Scientist: The target is TsaE, a tRNA threonylcarbamoyladenosine biosynthesis protein from unclassified Elusimicrobiota, possibly just one domain of it. The binder is a nanobody, numbered sequentially rather than by an antibody scheme.

The target sequence is MAEKLKFKKKNLFITSNPSETIKLGKKIAKRLRPGDIIFLYGELGAGKTTLIKGIARGLGIKKLIISPSFVLVKEYPQKNFFHIDLYRIKDFDFLMSGLNEYLSKKNIVAIEWAEKIENLVKPEKNIIKIKINLKENEKREISVETN

The starting nanobody is DVQLVESGGGLVQAGGSLRLSCAASGFTFSSYTMYWGRQAPGKGREWVSGISRNSYVTAYASSVKGRFTISRDNAKNTLYLQMNNLKPEDTALYYCVKNGRPGGRYHRRSDGNNYWGQGTQVTVSS

The two are predicted to dock like this:
């Protein structure tokens, strides 16, 4: 993909409310390609799921987006989009359960709590790292870094 | 039937290196996640490393990360473990392990029985 159609290698955004975070997610979705893996980092309540709502809407998904939590994965197969929440998972369970099989050339996969598996995925994969830092007055600092 | 034949074990001094191999037959090797496990004297079995069907995802126990490298050659039906900077606590019987279920989908709970080979002994002297 030509660079003018993608974010720069590292981008920083500030959002002041959930609606702005959703709008940012929609902008990110426009630049996603099949096989992209989105690693989301941030404290509990930082806005990871809100950003994923924006991404899902930008991909054309109309259903209500909620965190998969105990189910580990929500599937949106008509758009080849998968939302994984690793809050409760152990390292070898990612491989043993086959969650790694969602990481394919056709799928776009958004992973919350990605620090649990970031060391398991080879660096040459198309990885988009999104870090959400809480700021004062409900603001979020959202960094987007691509390989 | 499923056969996993490990080789490459032996006696080595601390700080040394060994490369383990596992020749697989009796199943479609490229369709399965594979692992190395080990069992030290007087201890239970533990996972050492794992590798997905296409090698895109690898996992390591914290005790071996940075020192061991898992790999596979699907054309040769062979699993490998490169072990560097070996320590006496790495002394164990090392097993090649086939995942009980084929890859290609998520299984919330795998009830398939993993298949363990007979193992190859690694002994690290001080």
């Amino acid at each position: 993909m030509a660079e003018k159609l993608k974010f720069k290698k590292k981008n920083l955004f500030i959002t002041s409310n959930p609606s702005e975070t959703i709008k940012l997610g929609k902008k990110i979705a426009k630049r996603l390609r099949p096989g992209d893996i989105i690693f989301l980092y941030g404290e509990l309540g930082a806005g990871k799921t809100t950003l994923i709502k924006g991404i899902a809407r930008g991909l054309g998904i109309k259903k209500l987006i909620i965190s998969p939590s105990f189910v580990l994965v929500k599937e949106y197969p008509q758009k080849n989009f998968f939302h994984i929440d690793l809050y409760r998972i152990k390292d070898f369970d990612f491989l043993m359960s086959g969650l790694n099989e969602y990481l394919s050339k056709k799928n776009i996969v958004a992973i919350e709590w990605a620090e649990k598996i970031e060391n398991l995925v080879k660096p040459e994969k198309n990885i988009i790292k999104i870090k959400i830092n809480l700021k004062e007055n409900e603001k979020r600092e959202i960094s987007v870094e691509t390989n | 039937d499923v056969q996993l034949v490990e080789s490459g074990g032996g006696l080595v001094q601390a700080g040394g290196s060994l490369r383990l191999s596992c020749a697989a037959s009796g199943f479609t090797f490229s369709s399965y996640t594979m692992y190395w496990g080990r069992q030290a004297p007087g201890k239970g079995r533990e996972w050492v490393s794992g590798i997905s069907r296409n090698s895109y995802v690898t996992a390591y126990a914290s005790s071996v990360k940075g020192r061991f490298t898992i790999s596979r050659d699907n054309a040769k039906n062979t699993l490998y473990l490169q072990m560097n900077n070996l320590k006496p606590e790495d002394t164990a019987l090392y097993y090649c392990v086939k995942n009980g279920r084929p890859g290609g989908r998520y299984h919330r709970r795998s009830d398939g029985n993993n298949y363990w080979g007979q193992g190859t002994q690694v002994t690290v002297s001080s």

Where do they meet?

Colleague: Mainly along a helical stretch of the target from D91 to Y102, and a neighbouring segment from N119 to K125. All structures and binding changes here are computed predictions, not measurements. Each variant is compared with the reference, the best design so far.

Scientist: The binder's T33, in CDR1, rests on target L95, and T58, in CDR2, shares a backbone hydrogen bond with target L120. How would affinity compare with T33R/T58Y?

Colleague: Predicted affinity is far lower, with no reliable bound arrangement. Both larger side chains could crowd the interface, but their effects can't be separated.

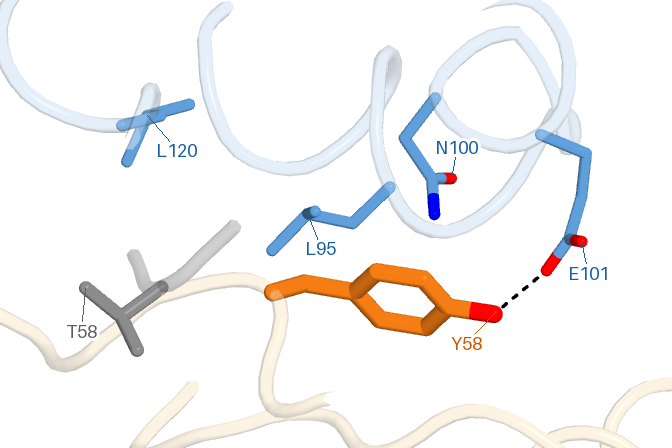
T58Y near target L95, N100, E101 and L120, with the old side chain gray, the new one orange and target residues blue. Each close-up shows one of several predicted models, with close polar atoms joined by dashes; some don't hold up in repeat predictions, and the text doesn't count them.

Scientist: Y35 touches target M96, A59 touches target F92 and L120, and CDR3's Y106 lies against target V73, S97, G98, L99 and Y102. Is binding gained or reduced with Y35W/A59M/Y106W?

Colleague: Sharply reduced, in the prediction, and the binder's placement becomes uncertain. Enlarging three contact residues together may ask for more room than exists.

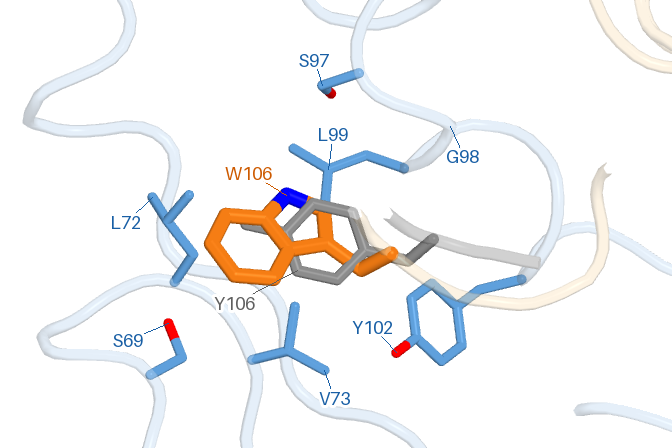
Y106W with target V73, S97, L99 and Y102.

Scientist: Y35 meets target M96, while T58 and H107 bond backbone to backbone with target L120 and S97. How does Y35F/T58I/H107Q alter recognition?

Colleague: Predicted recognition improves, and this becomes the reference. F35 reaches target F92 and L95 as well as M96, I58 keeps the backbone bond, and Q107 only grazes S97. Shedding the hydroxyl plausibly suits that hydrophobic patch, though all three mutations share the result.

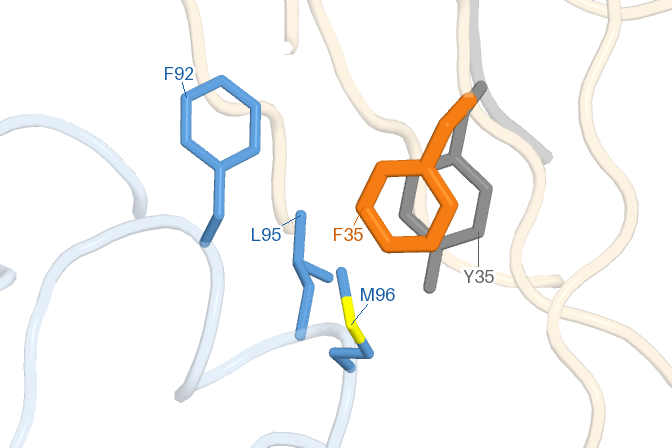
Y35F with target F92, L95 and M96.

Scientist: In CDR2, V57 nestles among target F94, L95, N100 and L120, and A59 meets F92 and L120. Is V57Y/A59F a stronger binder or a weaker one?

Colleague: A weaker one, as modelled. Y57 keeps only N100, adding target V121 and L103, whose backbone it hydrogen-bonds. F59 adds target D91, but binder G104 loses its bond to target E101, and Y106 leaves G98. Tyrosine may be too large for valine's niche.

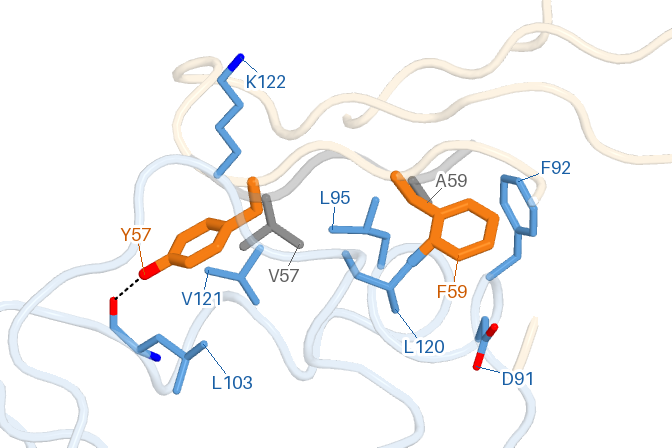
V57Y and A59F with target D91, F92, L95, L103 and L120.

Scientist: Also in CDR2, N54 has no steady partner, while Y56 lies against target K122 and K125 and bonds to K122's backbone. Would you expect N54D/Y56L to help engagement?

Colleague: Yes, it is predicted to help, and both mutations carry forward. D54 forms a salt bridge with target K125, while L56 keeps tyrosine's contacts and adds E124. An acid probably suits this lysine-bearing loop, and leucine can lie along the lysines' nonpolar stems.

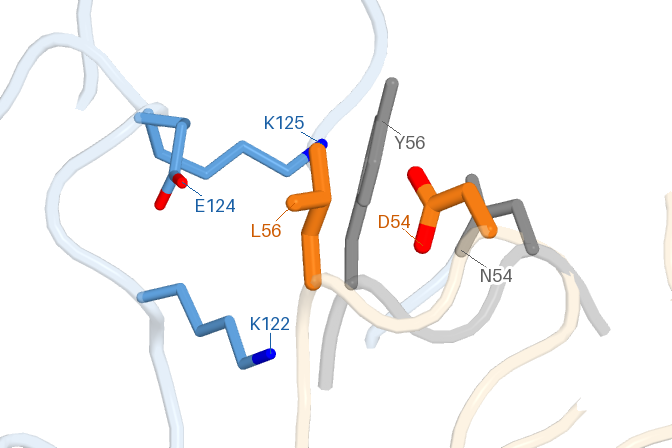
Y56L and N54D with target K122, E124 and K125.

Scientist: T33 rests on target L95, while binder S55 and N99 just brush target K122 and M96. What happens to affinity with T33D/S55D/N99M?

Colleague: Predicted affinity falls. D55 makes a backbone hydrogen bond to K122, M99 settles against M96, and binder R101 bonds to L95's backbone. However, V57 loses L95, and D33 sits near target E101, where repulsion may outweigh the gains.

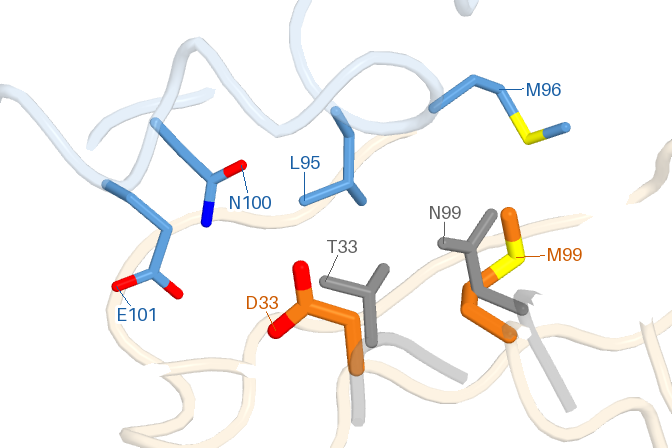
T33D and N99M with target L95, M96, N100 and E101.

Scientist: D54 pairs with target K125, and the binder's R101, in CDR3, leans on target S97. Does D54E/R101E gain or lose binding?

Colleague: The prediction is a loss. Neither glutamate finds a steady partner, and L56 slips off target E124. Keeping the negative charge at 54 apparently isn't enough, although reversing the charge at binder position 101 may also matter.

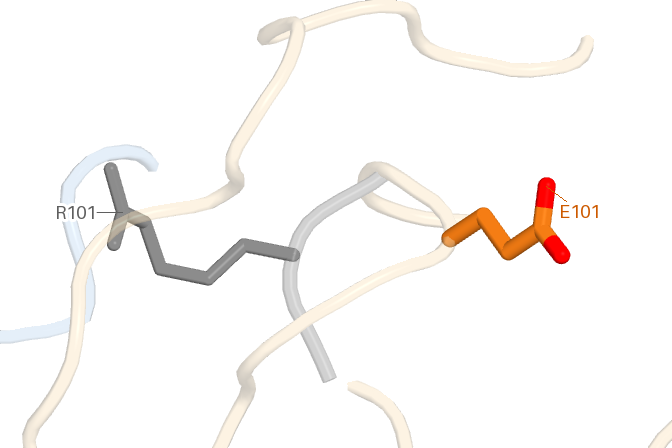
R101E, with the old binder laid onto the new pose and no target residue close enough to draw.

Scientist: V57 fills its niche by target F94 and L95, I58 contacts target L120 and K122, and R101 meets target S97. What does V57M/I58F/R101V do to recognition?

Colleague: Modelled recognition worsens. M57 trades target L95 and N100 for L103 and V121, F58 keeps isoleucine's contacts, and V101 only skims M96 and S97. Q107 gains a backbone bond to S97, but the D54 salt bridge goes, as do the L56 contact with E124 and the A59 contact with L120. Extra bulk may displace CDR2.

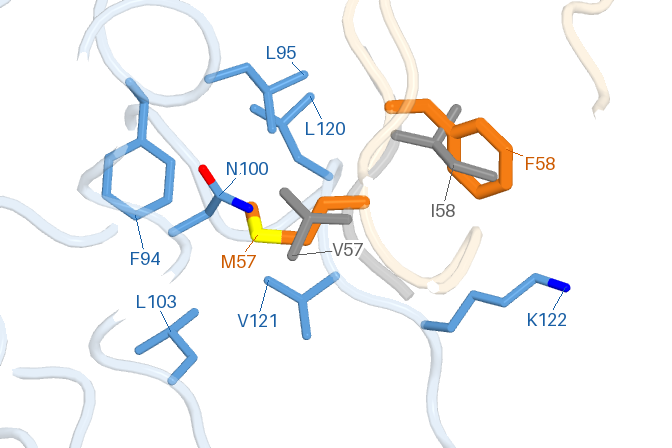
V57M and I58F with target F94, L95, L103, L120 and K122.

Scientist: T33 touches target L95, F35 covers F92, L95 and M96, and Q107 grazes S97. Stronger or weaker with T33H/F35W/Q107E?

Colleague: Much weaker, by prediction, with no dependable placement. Both variants carrying tryptophan at 35 fare this way, hinting at a size limit, though neither isolates it.

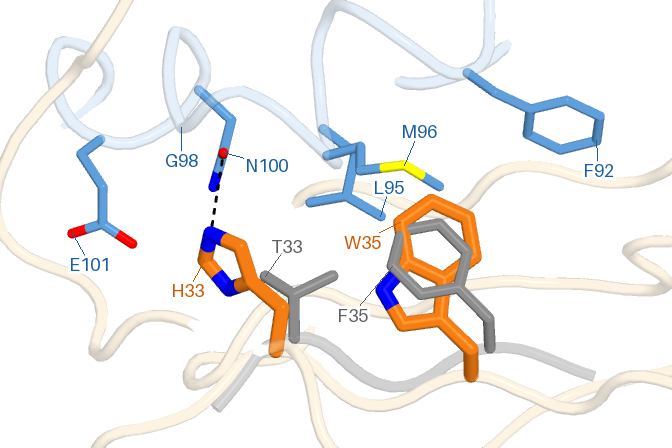
F35W and T33H with target F92, L95, M96 and E101.

Scientist: In CDR3, R101 meets target S97, Y106 spreads over the S97 to Y102 stretch and V73, and R108 brushes target V71. Should R101G/Y106D/R108F help?

Colleague: No, it is expected to hinder engagement. F108 finds target L72, S97 and L99, but G101 and D106 hold nothing steadily. A small charged residue probably can't replace tyrosine's broad ring on that largely nonpolar surface.

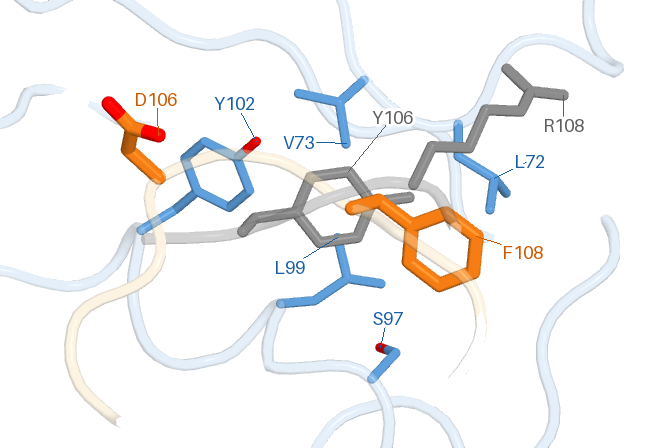
Y106D and R108F with target L72, V73, S97, L99 and Y102, the old binder laid onto the new pose.

Scientist: T33 sits on target L95, while R53 and D54 form salt bridges with target E101 and K125. Imagine only T33A/R53Y/D54Y changing. How would affinity compare?

Colleague: Computed affinity is far lower, and no trustworthy complex emerges. Removing both charge pairs is a plausible cause, though trimming T33 could contribute.

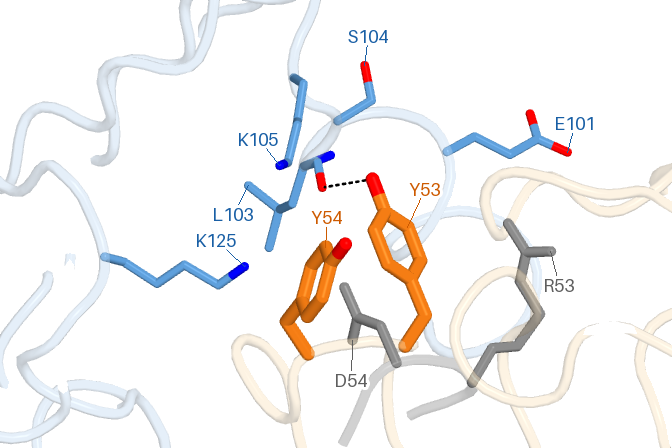
D54Y and R53Y with target E101, L103 and K125.

Scientist: V57 touches target F94, L95, N100 and L120, I58 touches L120 and K122, and G104's backbone bonds to target E101. Is binding gained or reduced with V57I/I58V/G104E?

Colleague: Predicted binding is reduced. I57 and V58 keep the old contacts, I57 adds target V121, and S55 gains a bond to K122. But binder E104 loses the bond to target E101, and R101 leaves S97. Placing an acid beside another acid may be the cost.

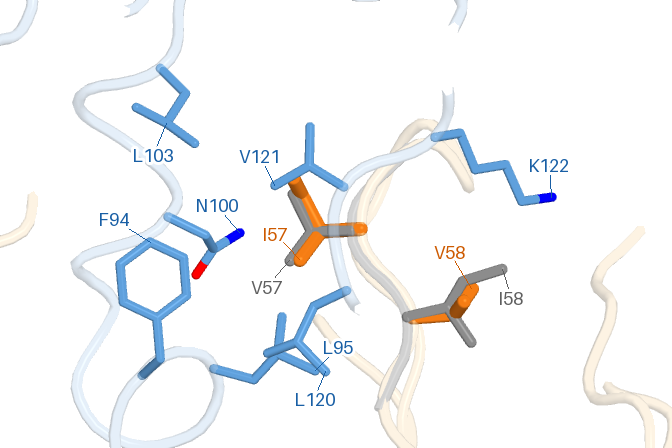
V57I and I58V with target F94, L95, L120, V121 and K122.

Scientist: I51 in CDR2 and R105 in CDR3 lightly touch target L95 and E101 respectively, and A59 meets target F92 and L120. How does recognition respond to I51M/A59Y/R105K?

Colleague: It improves in the prediction, giving a new reference. Y59 lies against target D91 and F92, giving up L120. M51 and K105 remain marginal, and Y106 loses target V73. Tyrosine may suit a spot that is both aromatic and polar, but the contacts don't clearly explain the gain.

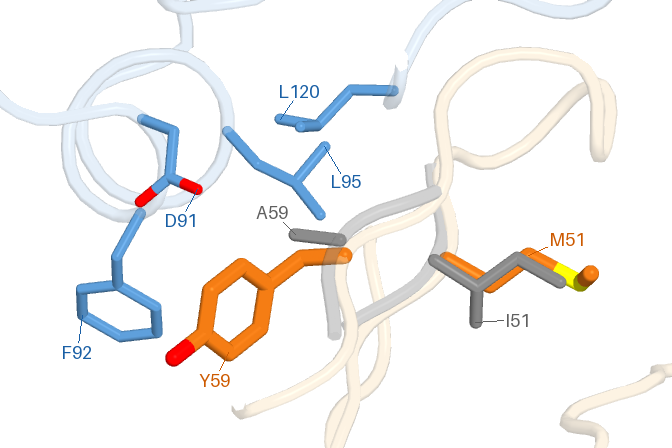
A59Y and I51M with target D91, F92, L95 and L120.

Scientist: F35 covers target F92, L95 and M96, Y59 meets D91 and F92, and CDR3's P102 has no steady partner. Is F35Y/Y59A/P102R stronger or weaker?

Colleague: Weaker, as computed. Y35 hydrogen-bonds to M96's backbone but loses F92 and L95, A59 swaps D91 for L120, and R102 finds no partner. Y106 regains target V73 while R101 loses S97. This fits the idea that covering the hydrophobic patch matters more than one extra hydrogen bond.

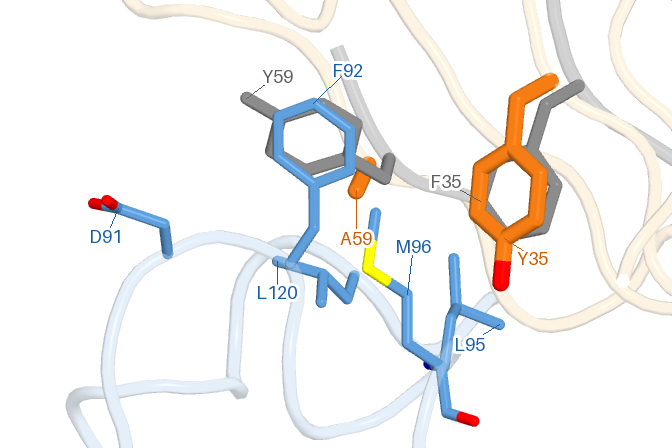
Y59A and F35Y with target D91, F92, L95, M96 and L120.

Scientist: L56 runs along target K122, E124 and K125, I58 bonds to L120 and leans on K122, and Y59 meets D91 and F92. Would L56Y/I58A/Y59A help engagement?

Colleague: No, it is predicted to hinder it greatly. Y56 keeps leucine's contacts, but A58 loses K122 and A59 again trades D91 for L120. Despite small gains by R53, S55 and Y106, the D54 salt bridge and R101's hydrogen bond to target S97's backbone disappear. Two alanines probably leave CDR2 poorly supported.

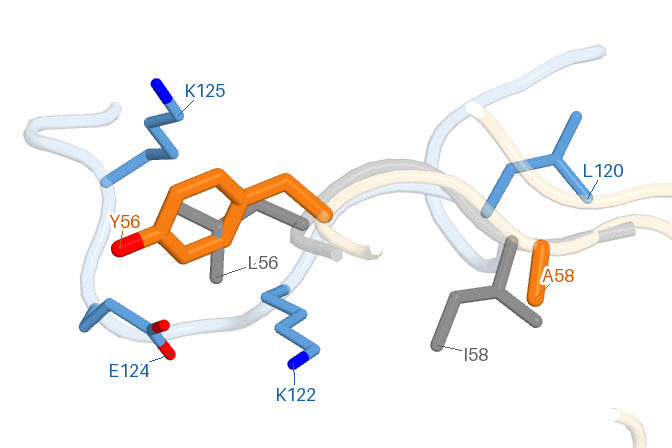
L56Y and I58A with target L120, K122, E124 and K125.

Scientist: V57 occupies the niche by target F94 and L95, I58 contacts L120 and K122, and R101 bonds to target S97. Where would affinity stand with V57T/I58T/R101Y?

Colleague: Far lower, in the prediction. T57 keeps valine's neighbours, and T58 keeps the backbone bond but loses K122. Y101 has no steady partner, the D54 salt bridge breaks, and L56 leaves target E124. Threonine resembles valine in shape, but its hydroxyl may be costly among hydrophobic residues.

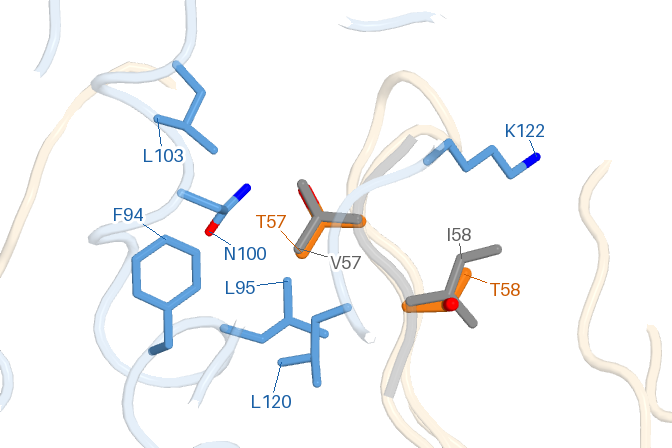
V57T and I58T with target F94, L95, N100, L120 and K122.

Scientist: Which design comes out best overall?

Colleague: The one carrying Y35F/I51M/N54D/Y56L/T58I/A59Y/R105K/H107Q. Its interface is confidently modelled, and it is predicted to bind far better than the start.

Its sequence is DVQLVESGGGLVQAGGSLRLSCAASGFTFSSYTMFWGRQAPGKGREWVSGMSRDSLVIYYASSVKGRFTISRDNAKNTLYLQMNNLKPEDTALYYCVKNGRPGGKYQRRSDGNNYWGQGTQVTVSS

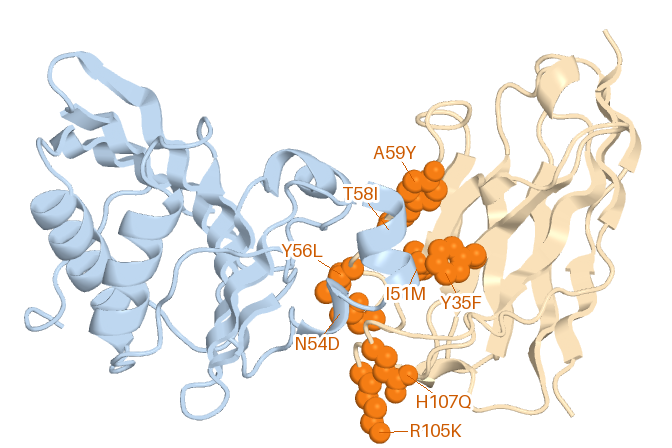
The final complex, target pale blue and binder pale orange, with side chains that differ from the start as orange spheres.

Scientist: So what does this target want from a binder?

Colleague: The predictions favor close-fitting nonpolar cover for target F92, F94, L95 and M96, supplied by binder T33, F35, framework W47, V57 and Y59. Binder L56 and I58 make backbone bonds to target K122 and L120, with hydrophobic side chains against K122. Complementary charges flank this core, binder R53 pairing with target E101 and D54 with K125. In CDR3, the predictions favor arginine at 101 by target S97, glycine at 104, and tyrosine at 106 over target L99 and Y102.

They disfavor tryptophan at 35, larger or polar residues at 57, shrinking 58 or 59, losing the salt bridges, and acids at binder 33 or 104, near target E101. Since every variant combines mutations, each single-position preference remains an inference.